User: An arginine on a helix of my target, the C-terminal domain of sporulation initiation factor Spo0A from Bacillota, lies where a nanobody's CDR1 and CDR3 loops meet. How does the binder sit there?

Target: MIGLKKRDMKTILKAGAKARGLSLSEFRAEIQENIDNAVNSQDPAVQERFKKYFGNRIPTPEEYIYTITKKTKF

Starting nanobody: QVQLVESGGGMVQPGGSLRLSCAASGFFFIFFTMSWVRRAPGKGPEWVSVISSMLINNSYADSVEGRFTISRDNAKNTLYLQMNSLKPEDTALYYCARTENRGGQRIDYWGQGTQVTVSS

This is the structural model for those sequences.
Amino acid sequence: MIGLKKRDMKTILKAGAKARGLSLSEFRAEIQENIDNAVNSQDPAVQERFKKYFGNRIPTPEEYIYTITKKTKF
Amino acid sequence: QVQLVESGGGMVQPGGSLRLSCAASGFFFIFFTMSWVRRAPGKGPEWVSVISSMLINNSYADSVEGRFTISRDNAKNTLYLQMNSLKPEDTALYYCARTENRGGQRIDYWGQGTQVTVSS
């Protein structure tokens, strides 16, 4: 179960990087920047959306992309 | 092929509201930052609003902040702009745009636009 979730996270990250024409490290860094911006946002709507998906936990880029993409099947 | 098709424009009185939609196809919508850009008569393009990939960050031009709300529905591959308290200076052709994520604001695709006209 945990191994399949980790493989899915990696696969989604690679697919996203390919779709964006970025290296894996570049795409991962972009996701991290988005996470950091959301955590530091003063916008209540951004904070509410972040809390809805992640609660009080700060996800890794892998966890973030997996969680968000799980809401929209490909 | 990337396609962006805007709709929902029209004629409204000052103080009115409109909701613009942009149907996206030909790419994995969720992985891209999307924006609205407008072009008023006789003026160049003006950035209106941007929403990051995956719904986390939004920002707005000072001229529309508090009145416009950008959103996206990744299940429907659709971008929205809710425009409230419309003013005559909001009259413009509104474009849905896909932004290149390096550096944030570079547009690599946009649609044909939808006209918004605010007048008495």
């Amino acid at each position: 179960m945990i191994g399949l979730k980790k493989r899915d996270m990696k696969t989604i990250l690679k697919a996203g990087a390919k779709a964006r024409g970025l290296s894996l490290s570049e795409f991962r860094a972009e996701i991290q920047e988005n996470i950091d911006n959301a955590v530091n946002s003063q916008d209540p709507a951004v904070q509410e959306r972040f809390k809805k998906y992640f609660g009080n936990r700060i996800p890794t880029p892998e966890e973030y992309i997996y969680t968000i993409t799980k809401k929209t099947k490909f | 092929q990337v396609q962006l098709v805007e709709s929902g424009g029209g004629m409204v009185q000052p103080g009115g509201s409109l909701r613009l939609s942009c149907a996206a196809s030909g790419f994995f919508f969720i992985f891209f930052t999307m924006s609205w850009v407008r072009r008023a008569p006789g003026k160049g393009p003006e950035w209106v609003s941007v929403i990051s990939s995956m719904l986390i960050n939004n920002s707005y031009a000072d001229s529309v902040e508090g009145r416009f709300t950008i959103s996206r529905d990744n299940a429907k591959n659709t971008l929205y702009l809710q425009m409230n308290s419309l003013k005559p200076e909001d009259t413009a052709l509104y474009y849905c745009a896909r932004t290149e994520n390096r550096g944030g604001q570079r547009i690599d695709y946009w649609g044909q636009g939808t006209q918004v006209t605010v007048s008495s």

Model: All structures here are computed models, and all binding outcomes are predictions drawn from them, not measurements. Numbered sequentially along each chain, that arginine is the target's Arg20, touched by binder Phe31, Phe32 and Asn101. In CDR2, binder Met54 and Ile56 lie against target Tyr64 and nearby nonpolar residues. Each mutant is compared with the baseline, the best binder so far.

User: What does p.Phe31Ile/p.Asn101Asp do to the binder's affinity?

Model: It lowers the predicted affinity. Binder Phe31 lies against target Ile12, Ala15, Gly16, Arg20 and Ile65, while binder Asn101 hydrogen-bonds to target Arg20 and Glu30. The mutant has no reliable pose, so neither edit can be singled out.

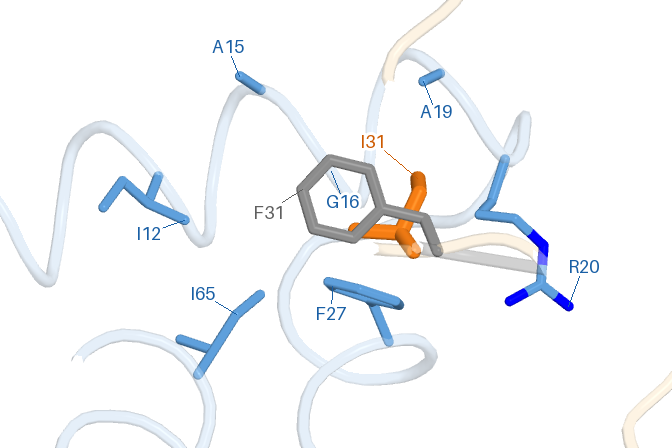
Binder edit p.Phe31Ile, with the old side chain gray, the new one orange, and target residues including Gly16, Arg20 and Ile65 blue. In every panel, a dashed line is a polar contact in that particular model; the text counts only contacts that most of the models share.

User: Would p.Asn101Arg make a stronger or a weaker candidate?

Model: Stronger, by prediction, and it becomes the baseline. Binder Arg101 gives up the bond to target Glu30 but hydrogen-bonds to the backbone of target Lys18 and Ala19, while its own backbone bonds to target Arg20. Arginine's reach toward backbone carbonyls may explain the gain.

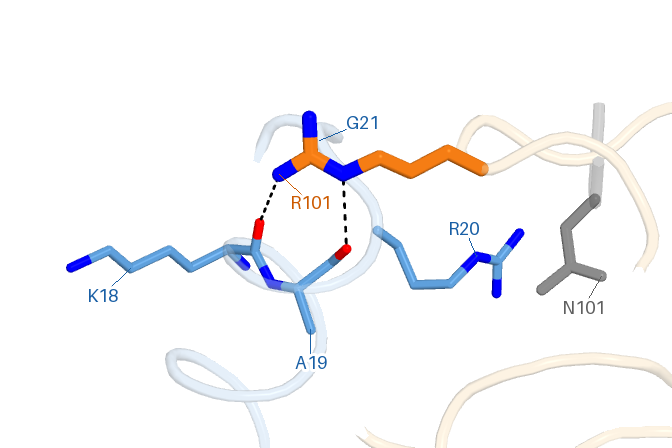
Edit p.Asn101Arg near target Lys18, Ala19 and Arg20, with the old binder laid onto the new pose.

User: Is p.Phe32Gln/p.Met54Trp likely to harm binding?

Model: Yes, a large loss is predicted. Binder Phe32 rests on target Ala19 and Arg20, and binder Met54 on target Ile65 and Ile68. Glutamine removes an aromatic face and tryptophan may be too bulky, but without a dependable pose both explanations are guesses.

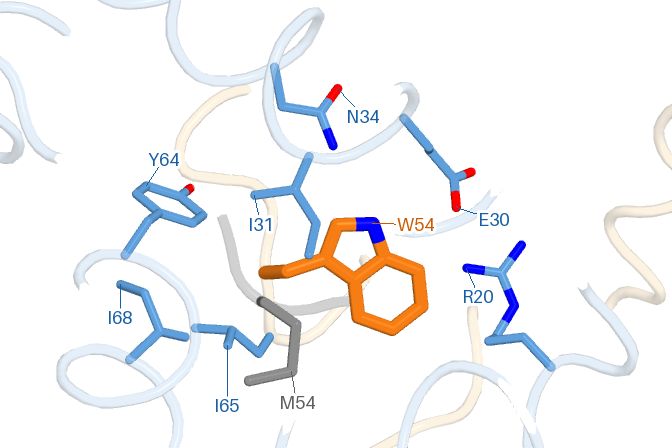
Edit p.Met54Trp among target Tyr64, Ile65 and Ile68.

User: Verdict on p.Met54Leu/p.Leu55Tyr?

Model: Neutral in the prediction, so the baseline stays. Binder Leu54 keeps its backbone bond to target Tyr64 and trades packing on target Ile65 and Ile68 for Ile31 and Tyr64. Binder residue 55 moves from target Asn34 and Tyr64 to Arg49 and Tyr53. The exchanges may roughly balance.

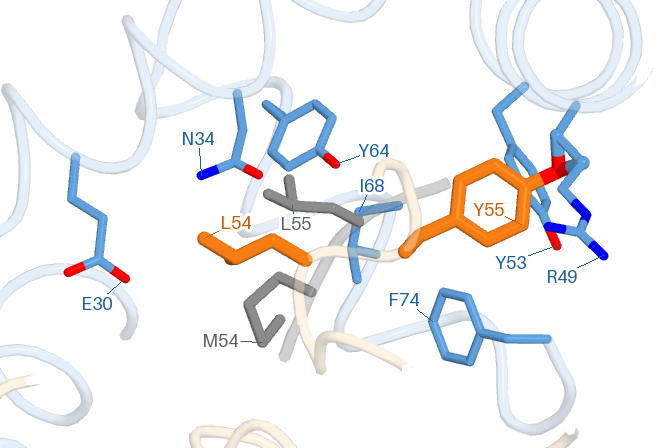
Edits p.Met54Leu/p.Leu55Tyr with target Asn34, Arg49, Tyr53 and Tyr64.

User: What does p.Phe31Leu/p.Arg102Lys do to affinity?

Model: Computed affinity falls. Binder Leu31 retains only target Gly16 and Arg20 from phenylalanine's broad footprint. In CDR3, Lys102 still touches target Leu22 but lacks arginine's salt bridge to target Glu26 and its bond to the Gly21 backbone. Either loss could be responsible.

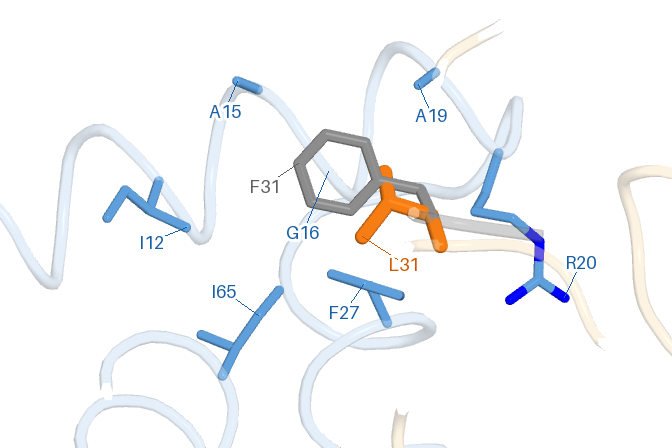
Edit p.Phe31Leu beside target Ile12, Gly16 and Arg20.

User: Would p.Phe31Met/p.Asn58Trp be a stronger or a weaker candidate?

Model: Far stronger, the models suggest, and both edits enter the baseline. Binder Met31 keeps target Gly16, Arg20 and Ile65 and reaches Phe27, though it loses Ile12, Ala15, Ala19 and the backbone bond to Arg20. In CDR2, Trp58 lies against target Arg49, which asparagine only grazes. A flexible chain settling between helices or a ring against arginine could help, but the pair does not separate them.

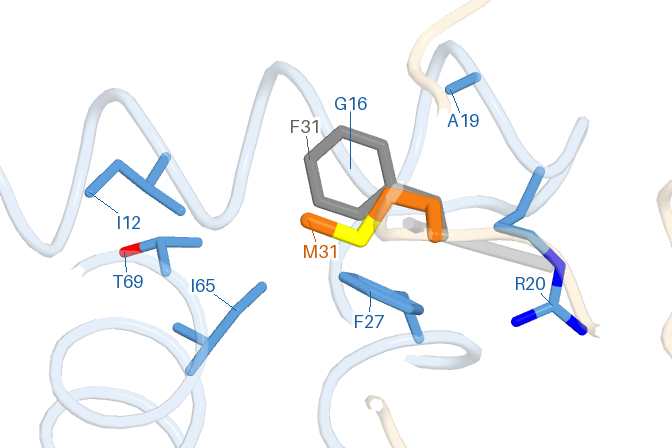
Edit p.Phe31Met among target Gly16, Arg20, Phe27 and Ile65.

User: Is p.Phe28Pro/p.Trp58Thr likely to be harmful?

Model: No, it is predicted to help, and it becomes the baseline. In CDR1, Pro28 keeps target Ala19 but lets go of Ala15 and Gly16. Binder Thr58 replaces packing on target Arg49 with a hydrogen bond. The pose also shifts: binder Ser53 bonds to target Asn34 and binder Met54 meets target Tyr64, while binder Ile30 leaves target Ile68 and Thr69 and binder Met31 leaves target Phe27. The gain may reflect this overall reseating.

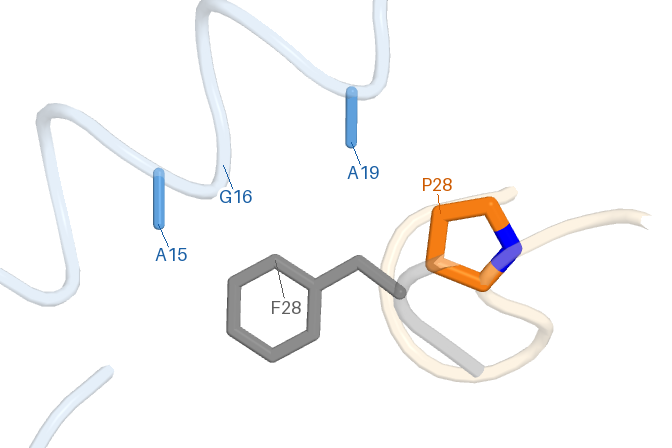
Edit p.Phe28Pro beside target Ala15, Gly16 and Ala19.

User: Verdict on p.Ile56Gly/p.Asn57Val?

Model: Strongly detrimental, by prediction. Binder Ile56 nestles among target Arg49, Phe50, Tyr53, Tyr64 and Ile68, whereas glycine only brushes Val46 and Arg49. Binder Val57 touches target Asn37 and Ala38, but cannot make asparagine's hydrogen bonds to the target backbone at Asn34 and Ala38. Both edits remove plausible anchors.

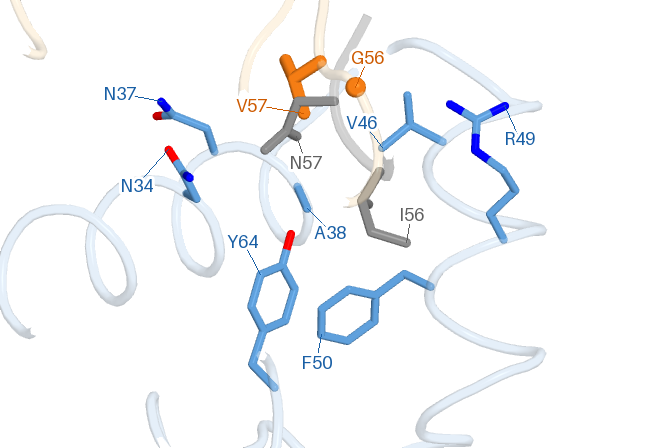
Edits p.Ile56Gly/p.Asn57Val with target Asn34, Ala38, Arg49 and Phe50.

User: How does p.Ser52Gly/p.Asn57Asp affect affinity?

Model: Predicted affinity drops sharply, and no trustworthy pose emerges. Ser52 in CDR2 makes only glancing contact with target Asn34, while binder Asn57 bonds to the target backbone. Aspartate lacks the amide that donates hydrogen bonds to carbonyls, a plausible cause, though glycine might also loosen the loop.

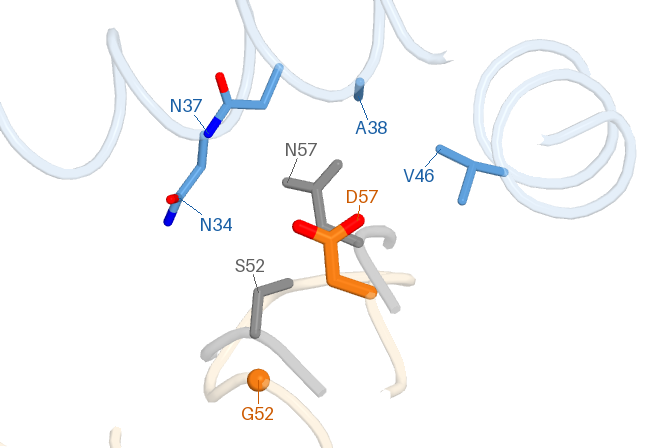
Edits p.Ser52Gly/p.Asn57Asp near target Asn34, Asn37 and Ala38.

User: Is p.Phe32Trp/p.Gly103Asn a stronger or a weaker candidate?

Model: Neither; it is modelled as about equivalent and is not carried forward. Binder Trp32 leans on target Arg20 as phenylalanine does. In CDR3, Gly103 skims target Arg20 and Glu30, and asparagine finds no lasting contact, so little seems to be at stake there.

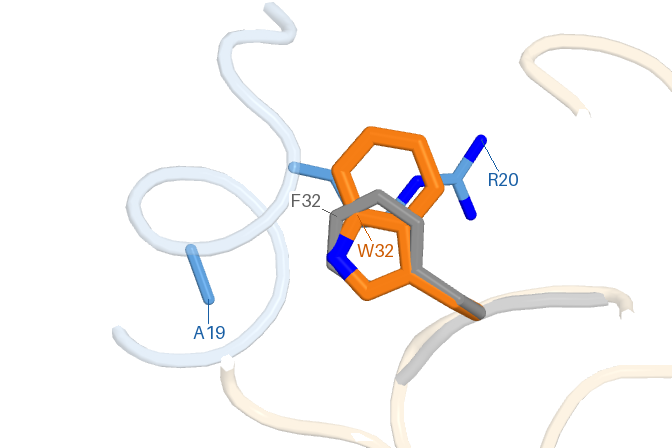
Edit p.Phe32Trp beside target Ala19 and Arg20.

User: Is p.Met54Leu/p.Ile56Gly likely to hurt binding?

Model: Yes, severely, according to the prediction. Binder Leu54 keeps target Ile68 but loses Tyr64 and Ile65, and binder Gly56 hardly reaches target Arg49. The pose shifts, and binder Ser53 and Asn57 lose their hydrogen bonds to the target. Since leucine at 54 is tolerated alongside Tyr55, suspicion falls on the glycine.

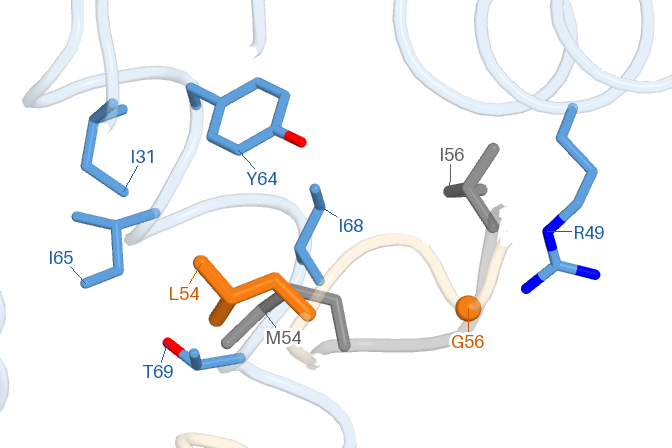
Edits p.Met54Leu/p.Ile56Gly near target Arg49, Tyr64 and Ile68, with the old binder laid onto the new pose.

User: Verdict on p.Ile56Leu/p.Arg102Asn?

Model: Highly detrimental in the models. In this baseline, binder Arg102 only skirts target Arg20, Glu26, Glu30 and Glu33, while binder Ile56 sits in the target's aromatic cluster. Leucine's different branching may fit poorly there, but the mutant cannot be placed reliably, so contacts cannot confirm that.

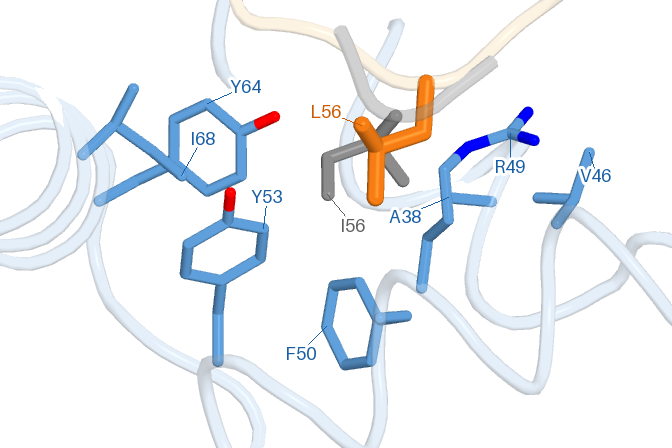
Edit p.Ile56Leu among target Phe50, Tyr53 and Tyr64.

User: What does p.Met54Phe/p.Ile56Gly do to affinity?

Model: It greatly lowers the expected affinity. Binder Phe54 adds target Phe27 and Ile31 to methionine's contacts, but binder Gly56 retains only a backbone bond to target Arg49. Binder Leu55 picks up target Phe50 and Tyr64. The added packing apparently cannot replace the isoleucine.

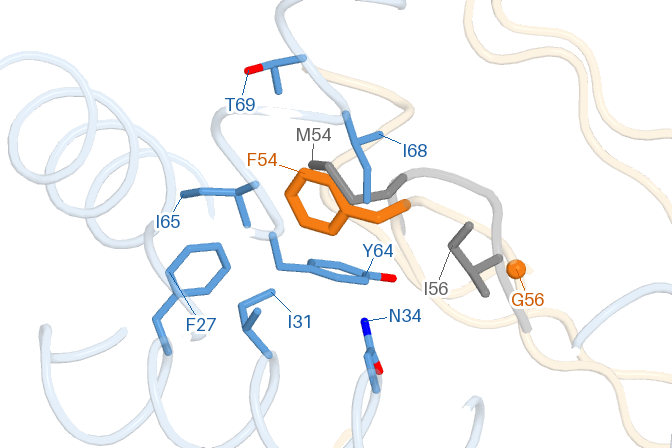
Edits p.Met54Phe/p.Ile56Gly with target Phe27, Ile31, Tyr64 and Ile68.

User: Would p.Met31Phe/p.Phe32Tyr be stronger or weaker?

Model: Neither; predicted binding holds steady, and so does the baseline. Binder Phe31 keeps methionine's contacts with target Gly16 and Arg20 and adds Ala19. Binder Tyr32 stays on target Arg20 and bonds to the Ala19 backbone. The additions bring no evident gain.

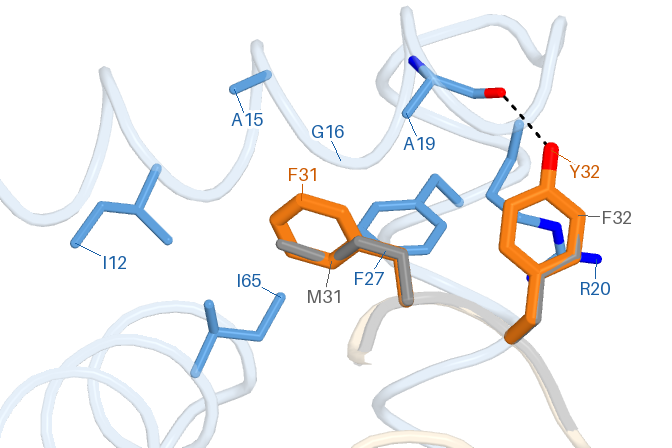
Edits p.Met31Phe/p.Phe32Tyr beside target Gly16, Ala19 and Arg20.

User: Is p.Phe32Tyr/p.Asn57Tyr likely to be harmful?

Model: Yes, the predicted loss is large. Binder Tyr32 preserves the packing on target Arg20. Binder Tyr57 rests on target Asn37 and forfeits the bonds to the backbone of Asn34 and Ala38, while binder Leu55 loses target Tyr53 and Ile68. Tyr32 is tolerated in the previous mutant, making position 57 the likelier cause.

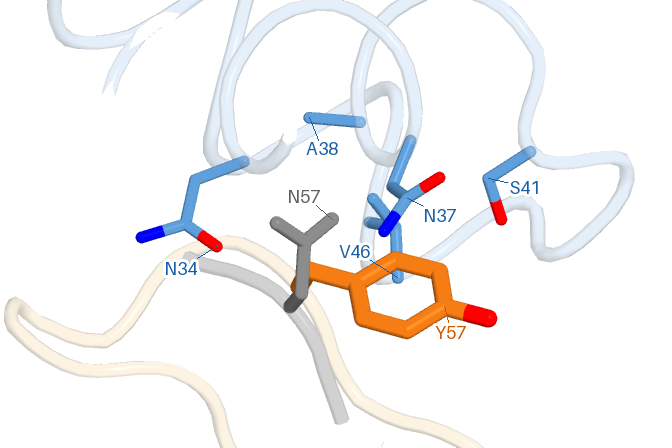
Edit p.Asn57Tyr near target Asn34, Asn37 and Ala38.

User: Verdict on p.Ile56Gly?

Model: Strongly detrimental to predicted binding. The backbone bond to target Arg49 survives, but packing on target Arg49, Phe50, Tyr53, Tyr64 and Ile68 disappears from this position. Binder Leu55 takes up some of it, yet binder Asn57 and Thr58 lose their bonds to target Ala38 and Arg49, respectively. This edit alone suffices for a large loss, suggesting that isoleucine both fills the cluster and positions its neighbours.

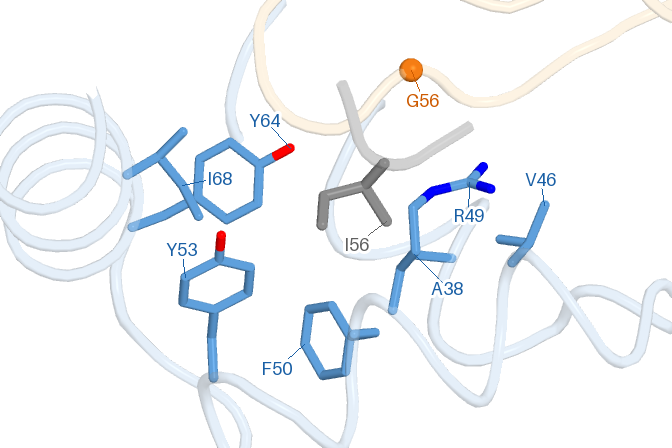
Edit p.Ile56Gly among target Arg49, Phe50, Tyr53, Tyr64 and Ile68.

User: Which design ranks best overall?

Model: The one carrying p.Phe28Pro/p.Phe31Met/p.Asn58Thr/p.Asn101Arg. It is predicted to bind far better than the start, with a confidently modelled interface.

Its sequence: QVQLVESGGGMVQPGGSLRLSCAASGFPFIMFTMSWVRRAPGKGPEWVSVISSMLINTSYADSVEGRFTISRDNAKNTLYLQMNSLKPEDTALYYCARTERRGGQRIDYWGQGTQVTVSS

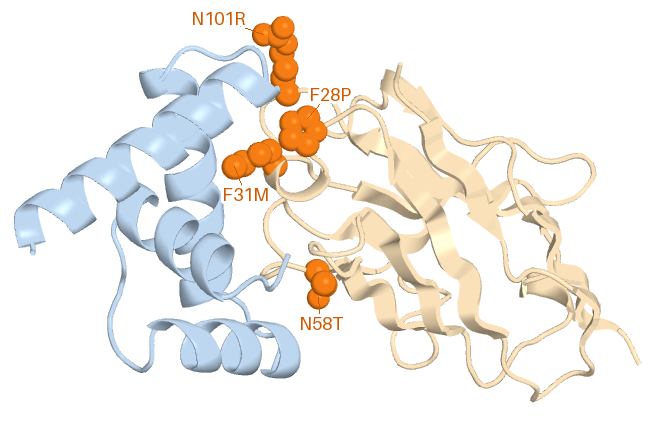
The whole final complex, with the target pale blue, the binder pale orange and side chains that differ from the start as orange spheres.

User: What does this target want from a binder?

Model: The predictions favor a CDR2 anchored by Ile56 against target Phe50, Tyr53, Tyr64 and Ile68, with binder Asn57 offering its amide to the target backbone at Asn34 and Ala38. Around these, they favor a nonpolar residue such as methionine at binder position 54, and small hydrogen-bonding side chains at 53 and 58, facing target Asn34 and Arg49.

Near target Arg20, they favor methionine or phenylalanine at binder position 31, an aromatic ring at 32, and arginine at 101, which in the best design bonds to the backbone of target Gly21 and lies against Leu22. Only binder Arg101 shows a benefit on its own; Pro28, Met31 and Thr58 each arrive with another edit.

The clearest thing to avoid is glycine at binder position 56. On the weaker evidence of paired edits, the predictions also disfavor leucine at 56, valine, aspartate or tyrosine at 57, isoleucine or leucine at 31, and glutamine at 32 combined with tryptophan at 54.